Student: What surface does this nanobody cover on its target, a VOC domain-containing protein?

Target: MKTNIQYTFHHFGIPLQDGAQEGVFSASAGMYTTDNPGKFRVQWHRFTDDSPLHPLLKTVPHVAFKVDDLQQAIEGEEVILGPYEPVDDYFVAVINDAGVPIELIQTGLSDEELWARARSGQGSLYRDAQA

Starting nanobody: QVQLVESGGGLVQAGGSLRLSCTASGRTSNLRTMAWFRQAPGKEREFLATVSLRTGITYYMDSVKGRFTISRDKGKNTVYLQMDSLKPEDTAVYYCTAWRYGSIVPDYWGQGTQVTVSS

Here is the predicted structure of the unmutated complex.
Amino acid sequence: MKTNIQYTFHHFGIPLQDGAQEGVFSASAGMYTTDNPGKFRVQWHRFTDDSPLHPLLKTVPHVAFKVDDLQQAIEGEEVILGPYEPVDDYFVAVINDAGVPIELIQTGLSDEELWARARSGQGSLYRDAQA
Amino acid sequence: QVQLVESGGGLVQAGGSLRLSCTASGRTSNLRTMAWFRQAPGKEREFLATVSLRTGITYYMDSVKGRFTISRDKGKNTVYLQMDSLKPEDTAVYYCTAWRYGSIVPDYWGQGTQVTVSS
């Protein structure tokens, strides 16, 4: 981790190999996501055969951190996804850190504000269109 | 339902500059991000730079940071890539991409514009 950047744990993402089509679907990613309803922020992902995501994201669990400077956080890193803006004021990139996908998030939005947007259909973290 | 048209490619000598532009048309109200990729012969597509259409916030990959500048016309679906200090390894087809609200990968790709940098 870079010494001049604040990293705050956000969530884990766990890729599943079986073909159960359960959760919120992201057509652009070819990915289904199920959120843990309990205390800990864990997501489970399942992928369609034609998912365009980097193989690491489909096979290795990822850990996500909020960062206060995404541009600096990705400098010198092997970026495997993004940066992109899935919801307004929420920027994400994924890097490969020695075989582990690390998701880096820069946002001024609170978790409450993000969940309100997702529930209203104004944009989920991993939803790009309703089926 | 969205079309992207790139322009501004061409032949330039090393050390020179080019400015690419890309305009999105069609059902553009849901677009949030535009970005540039490139693909050199025999290589995979490479992400270069991105800009938020709403805020103008930008991000750059290491290969182009300091040499390339992405920008957008506020209130329009047009983005630019100013490419300075060009090197022969910048020779590639350059693609404009656009991303809808909620998308994790580009929803739309332009046809591409060739940039050739001679030594």

Tutor: Mostly loops, with an adjoining helix and strands. Target Pro83, Tyr84 and Phe91 offer nonpolar surface beside acidic Glu85 and Asp88. All effects on binding here are inferred from computed structures, not measured. Numbering is sequential, without an antibody scheme.

Student: What does G102Q in CDR3 do?

Tutor: Computed binding goes down sharply. Binder Gly102 makes a backbone hydrogen bond with target Pro86, while the variant cannot be placed reliably. The loop may need glycine's flexibility or small size.

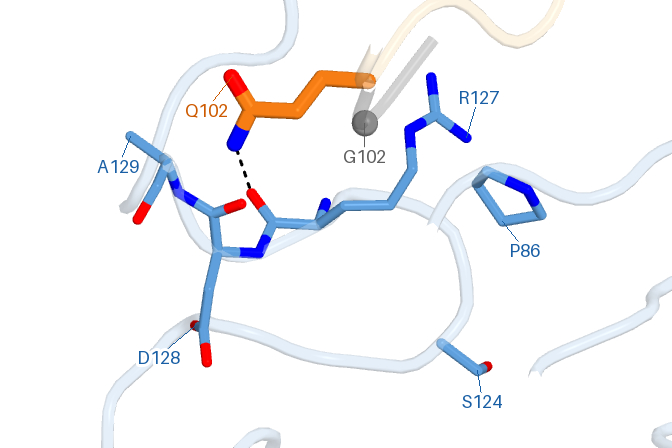
G102Q near target Pro86 and Asp128, with the old side chain gray, the new orange and target residues blue. Only one of the repeated predictions is pictured each time, with dashes for its possible hydrogen bonds; only those that persist from model to model count as bonds in the text.

Student: And T50V in CDR2?

Tutor: It is computed to be favorable and becomes the working design. Both side chains rest on target Pro83, but valine replaces a hydroxyl with a methyl, probably suiting that nonpolar ring. Elsewhere, binder Ile104 loses contact with target Tyr126.

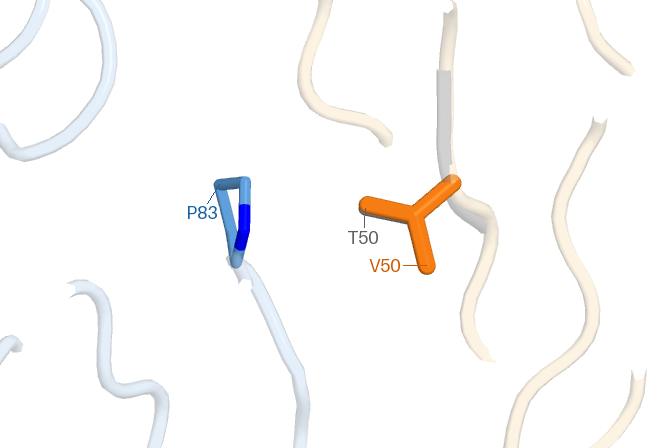
T50V beside target Pro83.

Student: What about I57L with D107E?

Tutor: The calculation strongly disfavors the pair. Binder Ile57 lies against target Phe91, and binder Asp107 grazes target Ser28. Both mutations are conservative, and with no dependable model of the variant, the drop is unexplained.

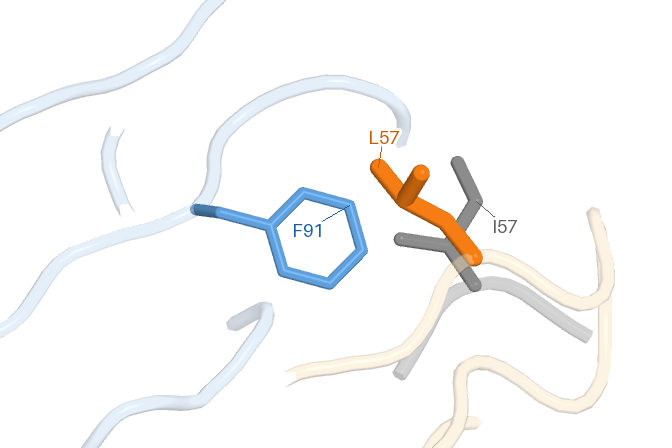
I57L beside target Phe91.

Student: T58N, S103V and V105A together?

Tutor: The predicted effect is strongly negative. Binder Thr58 and Ser103 only brush the target, whereas Val105 sits against target Ser28 and Pro52. Alanine might give up that packing, but the variant's placement is uncertain and no mutation is isolated.

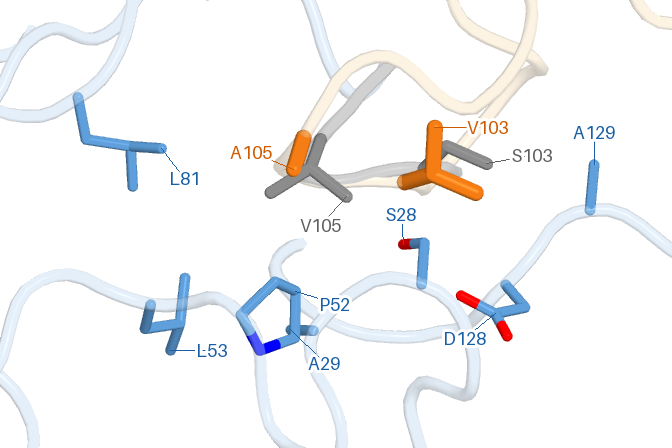
S103V and V105A near target Ser28 and Pro52.

Student: How does R32N with W99Y fare?

Tutor: Computed binding goes up, and both are carried forward. In CDR1, Arg32's salt bridge to target Asp88 gives way to a hydrogen bond from Asn32 to target Glu85's backbone. In CDR3, Tyr99 touches target Tyr84 less than tryptophan does, while Tyr101 shifts from target Val87 to bond with Asp88. The new hydrogen bonds may outweigh the losses.

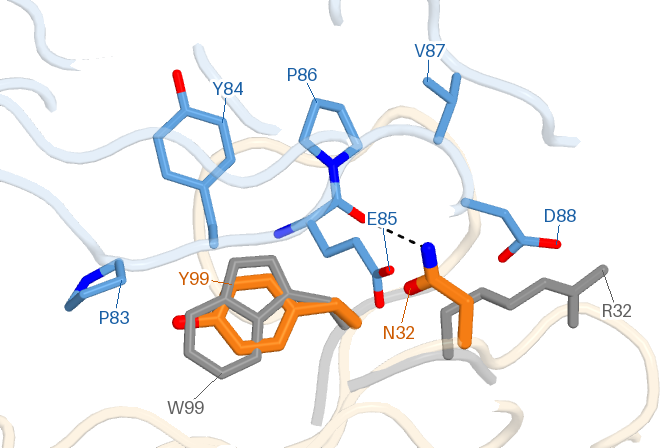
R32N and W99Y near target Tyr84, Glu85 and Asp88.

Student: What about Y59G and Y101H?

Tutor: They are computed to be highly unfavorable. Tyr59 in CDR2 nestles among target Leu70, Gln71, Pro83 and Phe91 and hydrogen-bonds to Gln106, work that glycine has no side chain for. Binder Tyr101's bonds to target Asp88 and Ala129 may also suffer, though no trustworthy arrangement emerges.

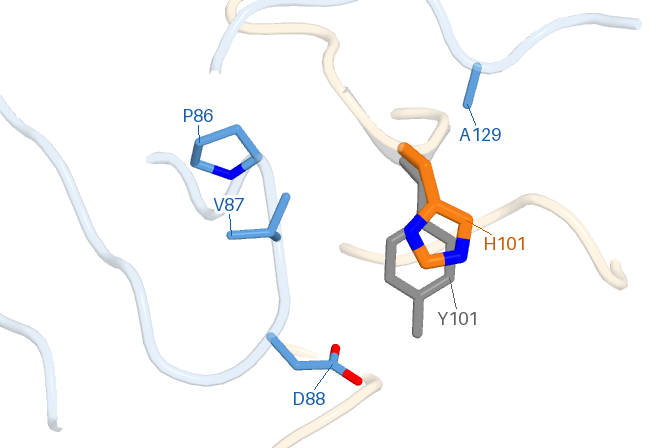
Y101H, overlaid on the earlier design's pose, near target Asp88 and Ala129.

Student: And S52G, Y101R and I104P?

Tutor: The predicted effect is positive, making this the working design. Binder Gly52 gives up serine's hydrogen bond to target Glu85, and binder Arg101 keeps only glancing contacts. Binder Pro104 still covers target Ala29, Leu81 and Tyr84 but loses Tyr126 and a backbone bond to Ser28. The gains lie in CDR1: Asn32 bonds to target Asp88, and Thr33 engages target Tyr84 and Glu85's backbone. Perhaps a smaller residue and a stiffer CDR3 let that loop settle closer.

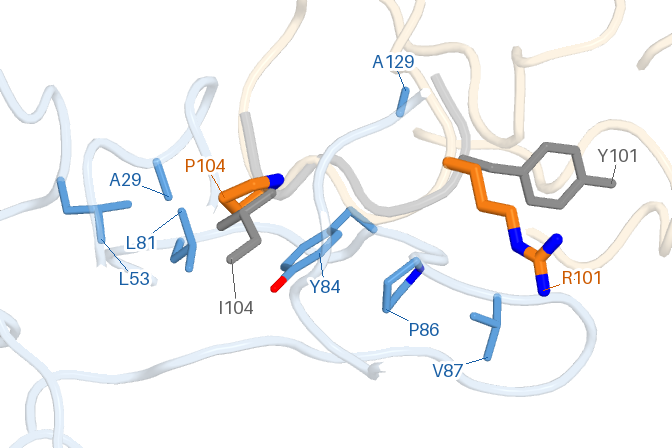
I104P and Y101R near target Ala29, Leu81, Tyr84 and Val87.

Student: What do N32R, R54Y and Y59W do?

Tutor: Computed binding goes down steeply. Binder Arg32 regains its salt bridge to target Asp88, but binder Tyr54 loses the one arginine makes. Binder Trp59 meets target Ile74 and Pro83, abandoning Leu70, Gln71, Phe91 and Gln106. The larger ring may fit poorly, and new CDR2 backbone bonds to target Glu85 apparently cannot compensate.

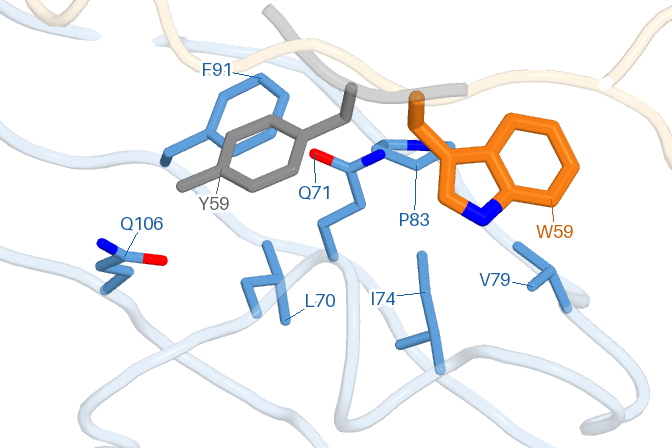
Y59W among target Leu70, Ile74, Pro83, Phe91 and Gln106.

Student: N30S alone?

Tutor: Predicted binding is essentially unchanged, so Asn30 stays in CDR1. Serine drops the hydrogen bond to target Gln130's backbone, while binder Arg100 gains one to target Ser28, possibly an even trade.

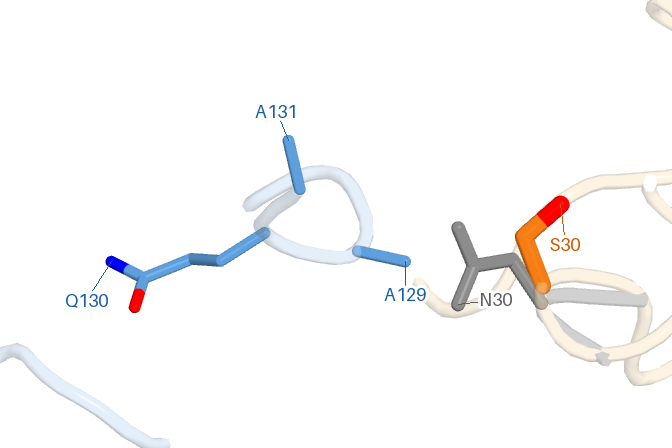
N30S near target Ala129, Gln130 and Ala131.

Student: And T33V?

Tutor: The calculation is about neutral, and binder Thr33 stays. Threonine contacts target Tyr84 and bonds to Glu85's backbone, whereas valine simply leans on Glu85. Binder Arg101 also gains contact with target Ala129. That hydrogen bond seems dispensable by itself.

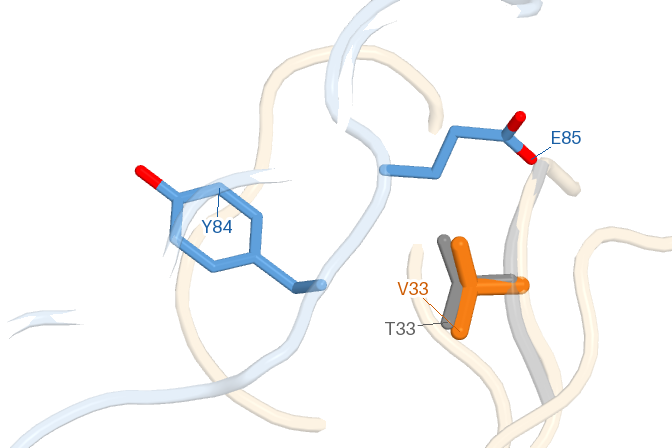
T33V beside target Tyr84 and Glu85.

Student: How about N30Y, N32K and V105N?

Tutor: This variant is heavily disfavored by the calculation. Binder Tyr30 swaps the bond to target Gln130 for contact with Ala131. Binder Lys32 replaces two hydrogen bonds with a salt bridge to target Asp88, and polar Asn105 only skims target Ser28. Charge pairing may be a poor substitute for Asn32's bonds, though the three effects cannot be separated.

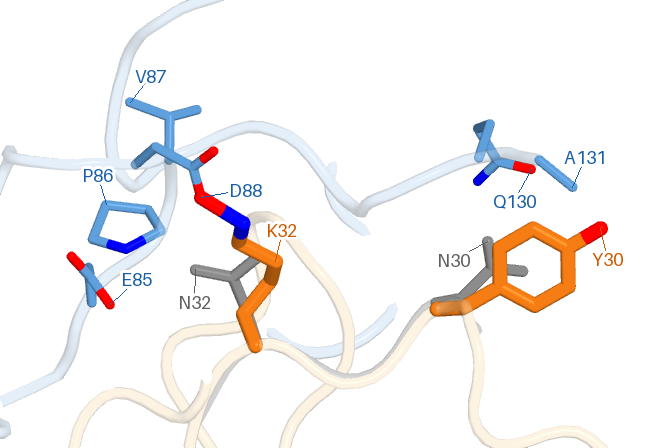
N32K and N30Y near target Glu85, Asp88, Gln130 and Ala131.

Student: What happens with V50M, Y59F and V105H?

Tutor: The predicted effect is large and negative. Binder Phe59 lacks the hydroxyl that bonds to target Gln106 and also leaves Pro83. Binder Met50 adds contact with target Tyr84, and binder His105 bonds to target Ser28's backbone, yet CDR1 loses contacts. Methionine's length may displace binder Thr33.

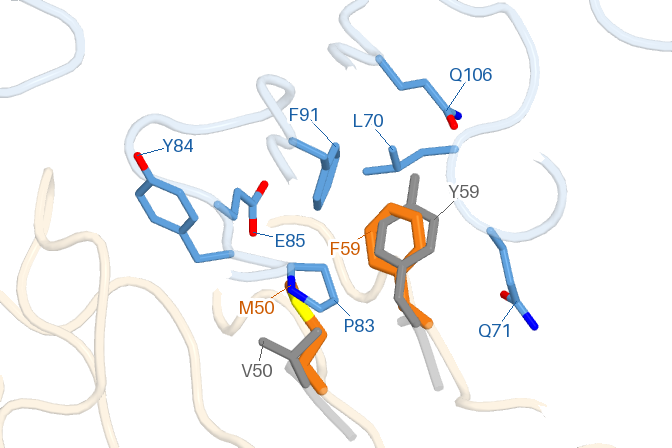
Y59F and V50M near target Pro83, Tyr84, Phe91 and Gln106.

Student: Y99S with P104N?

Tutor: Computed binding goes far down. Binder Tyr99 rests on target Tyr84 in the working design, while serine makes no lasting contact. Binder Asn104 hydrogen-bonds to target Ser28 and Tyr84 but leaves Leu81, and framework packing thins. This patch seems to prefer nonpolar cover.

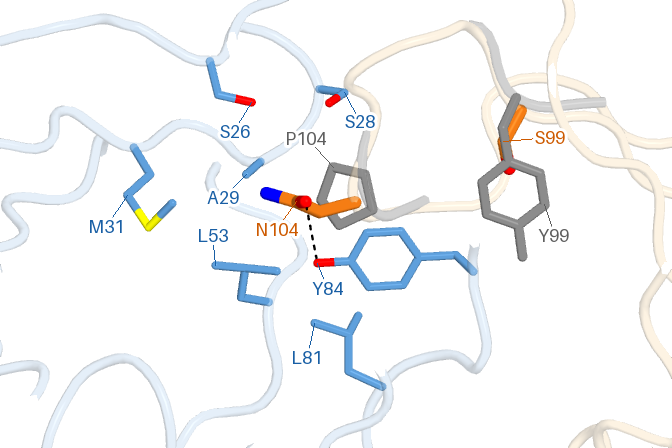
P104N and Y99S near target Ser28, Leu81 and Tyr84.

Student: And G52P, T55A and I57M, all in CDR2?

Tutor: They are computed to be very unfavorable. Binder Pro52 gains contact with target Phe91, but binder Met57 scarcely reaches it and Val50 loses it. Binder Ala55 forfeits threonine's bond to target Glu85 and contact with Asp88. These losses probably outweigh a new salt bridge from binder Arg101 to Asp88.

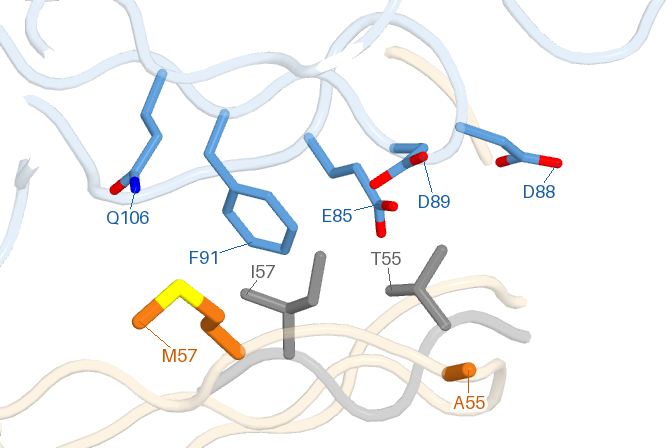
T55A and I57M near target Glu85, Asp88 and Phe91.

Student: What about N30Y, G52L and D107S?

Tutor: The calculation disfavors them by a wide margin. Binder Tyr30 again meets target Ala131, and binder Ser107 loses aspartate's hydrogen bond to target Ser28. Binder Leu52 presses against target Glu85 and Phe91, while binder Asn32 and Thr33 lose contacts, perhaps because leucine's bulk holds CDR1 away.

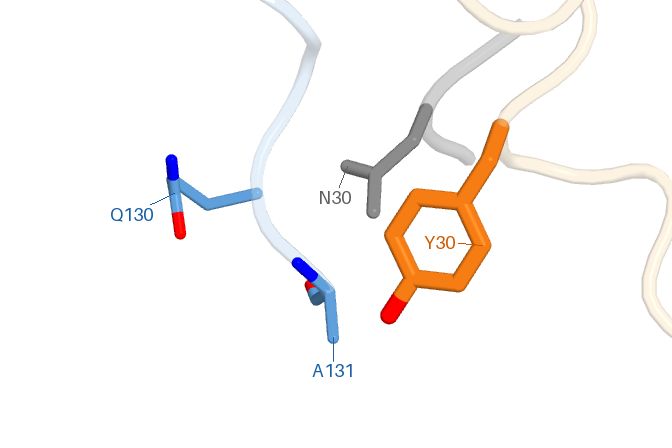
N30Y near target Gln130 and Ala131.

Student: Which design comes out best overall?

Tutor: The one carrying R32N, T50V, S52G, W99Y, Y101R and I104P. Its predicted binding is far better than the starting design's, and its interface is modelled with confidence.

Final nanobody: QVQLVESGGGLVQAGGSLRLSCTASGRTSNLNTMAWFRQAPGKEREFLAVVGLRTGITYYMDSVKGRFTISRDKGKNTVYLQMDSLKPEDTAVYYCTAYRRGSPVPDYWGQGTQVTVSS

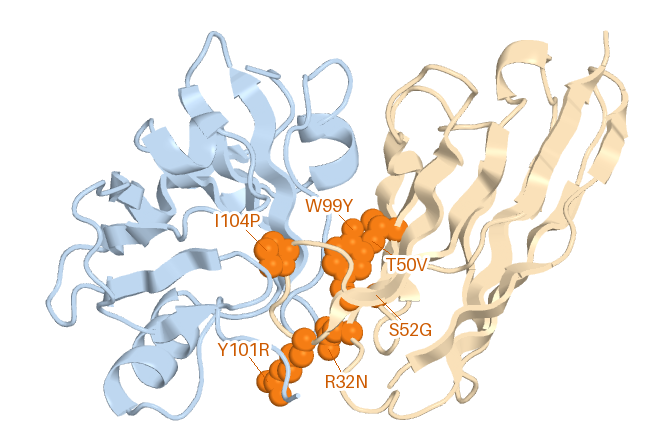
The final complex, with the target pale blue, the binder pale orange and side chains that differ from the start as orange spheres.

Student: So what does this target want from a binder?

Tutor: The predictions favor nonpolar cover over target Pro83 and Phe91, from binder Phe47, Val50, Ile57 and Tyr59, whose hydroxyl reaches target Gln106. Target Tyr84 is covered by the rings of binder Tyr99 and Pro104. For the target's acidic Glu85 and Asp88, they favor short hydrogen-bonding side chains, binder Asn32 and Thr55, plus Arg54's positive charge.

They also favor keeping binder glycines 52 and 102. Variants that replace Tyr59 or Ile57, shrink Tyr99 or Thr55, or put a long basic residue back at position 32 fare poorly, even when new contacts appear. Most of this rests on combined mutations: only the predicted gain from T50V and loss from G102Q are traced to single changes.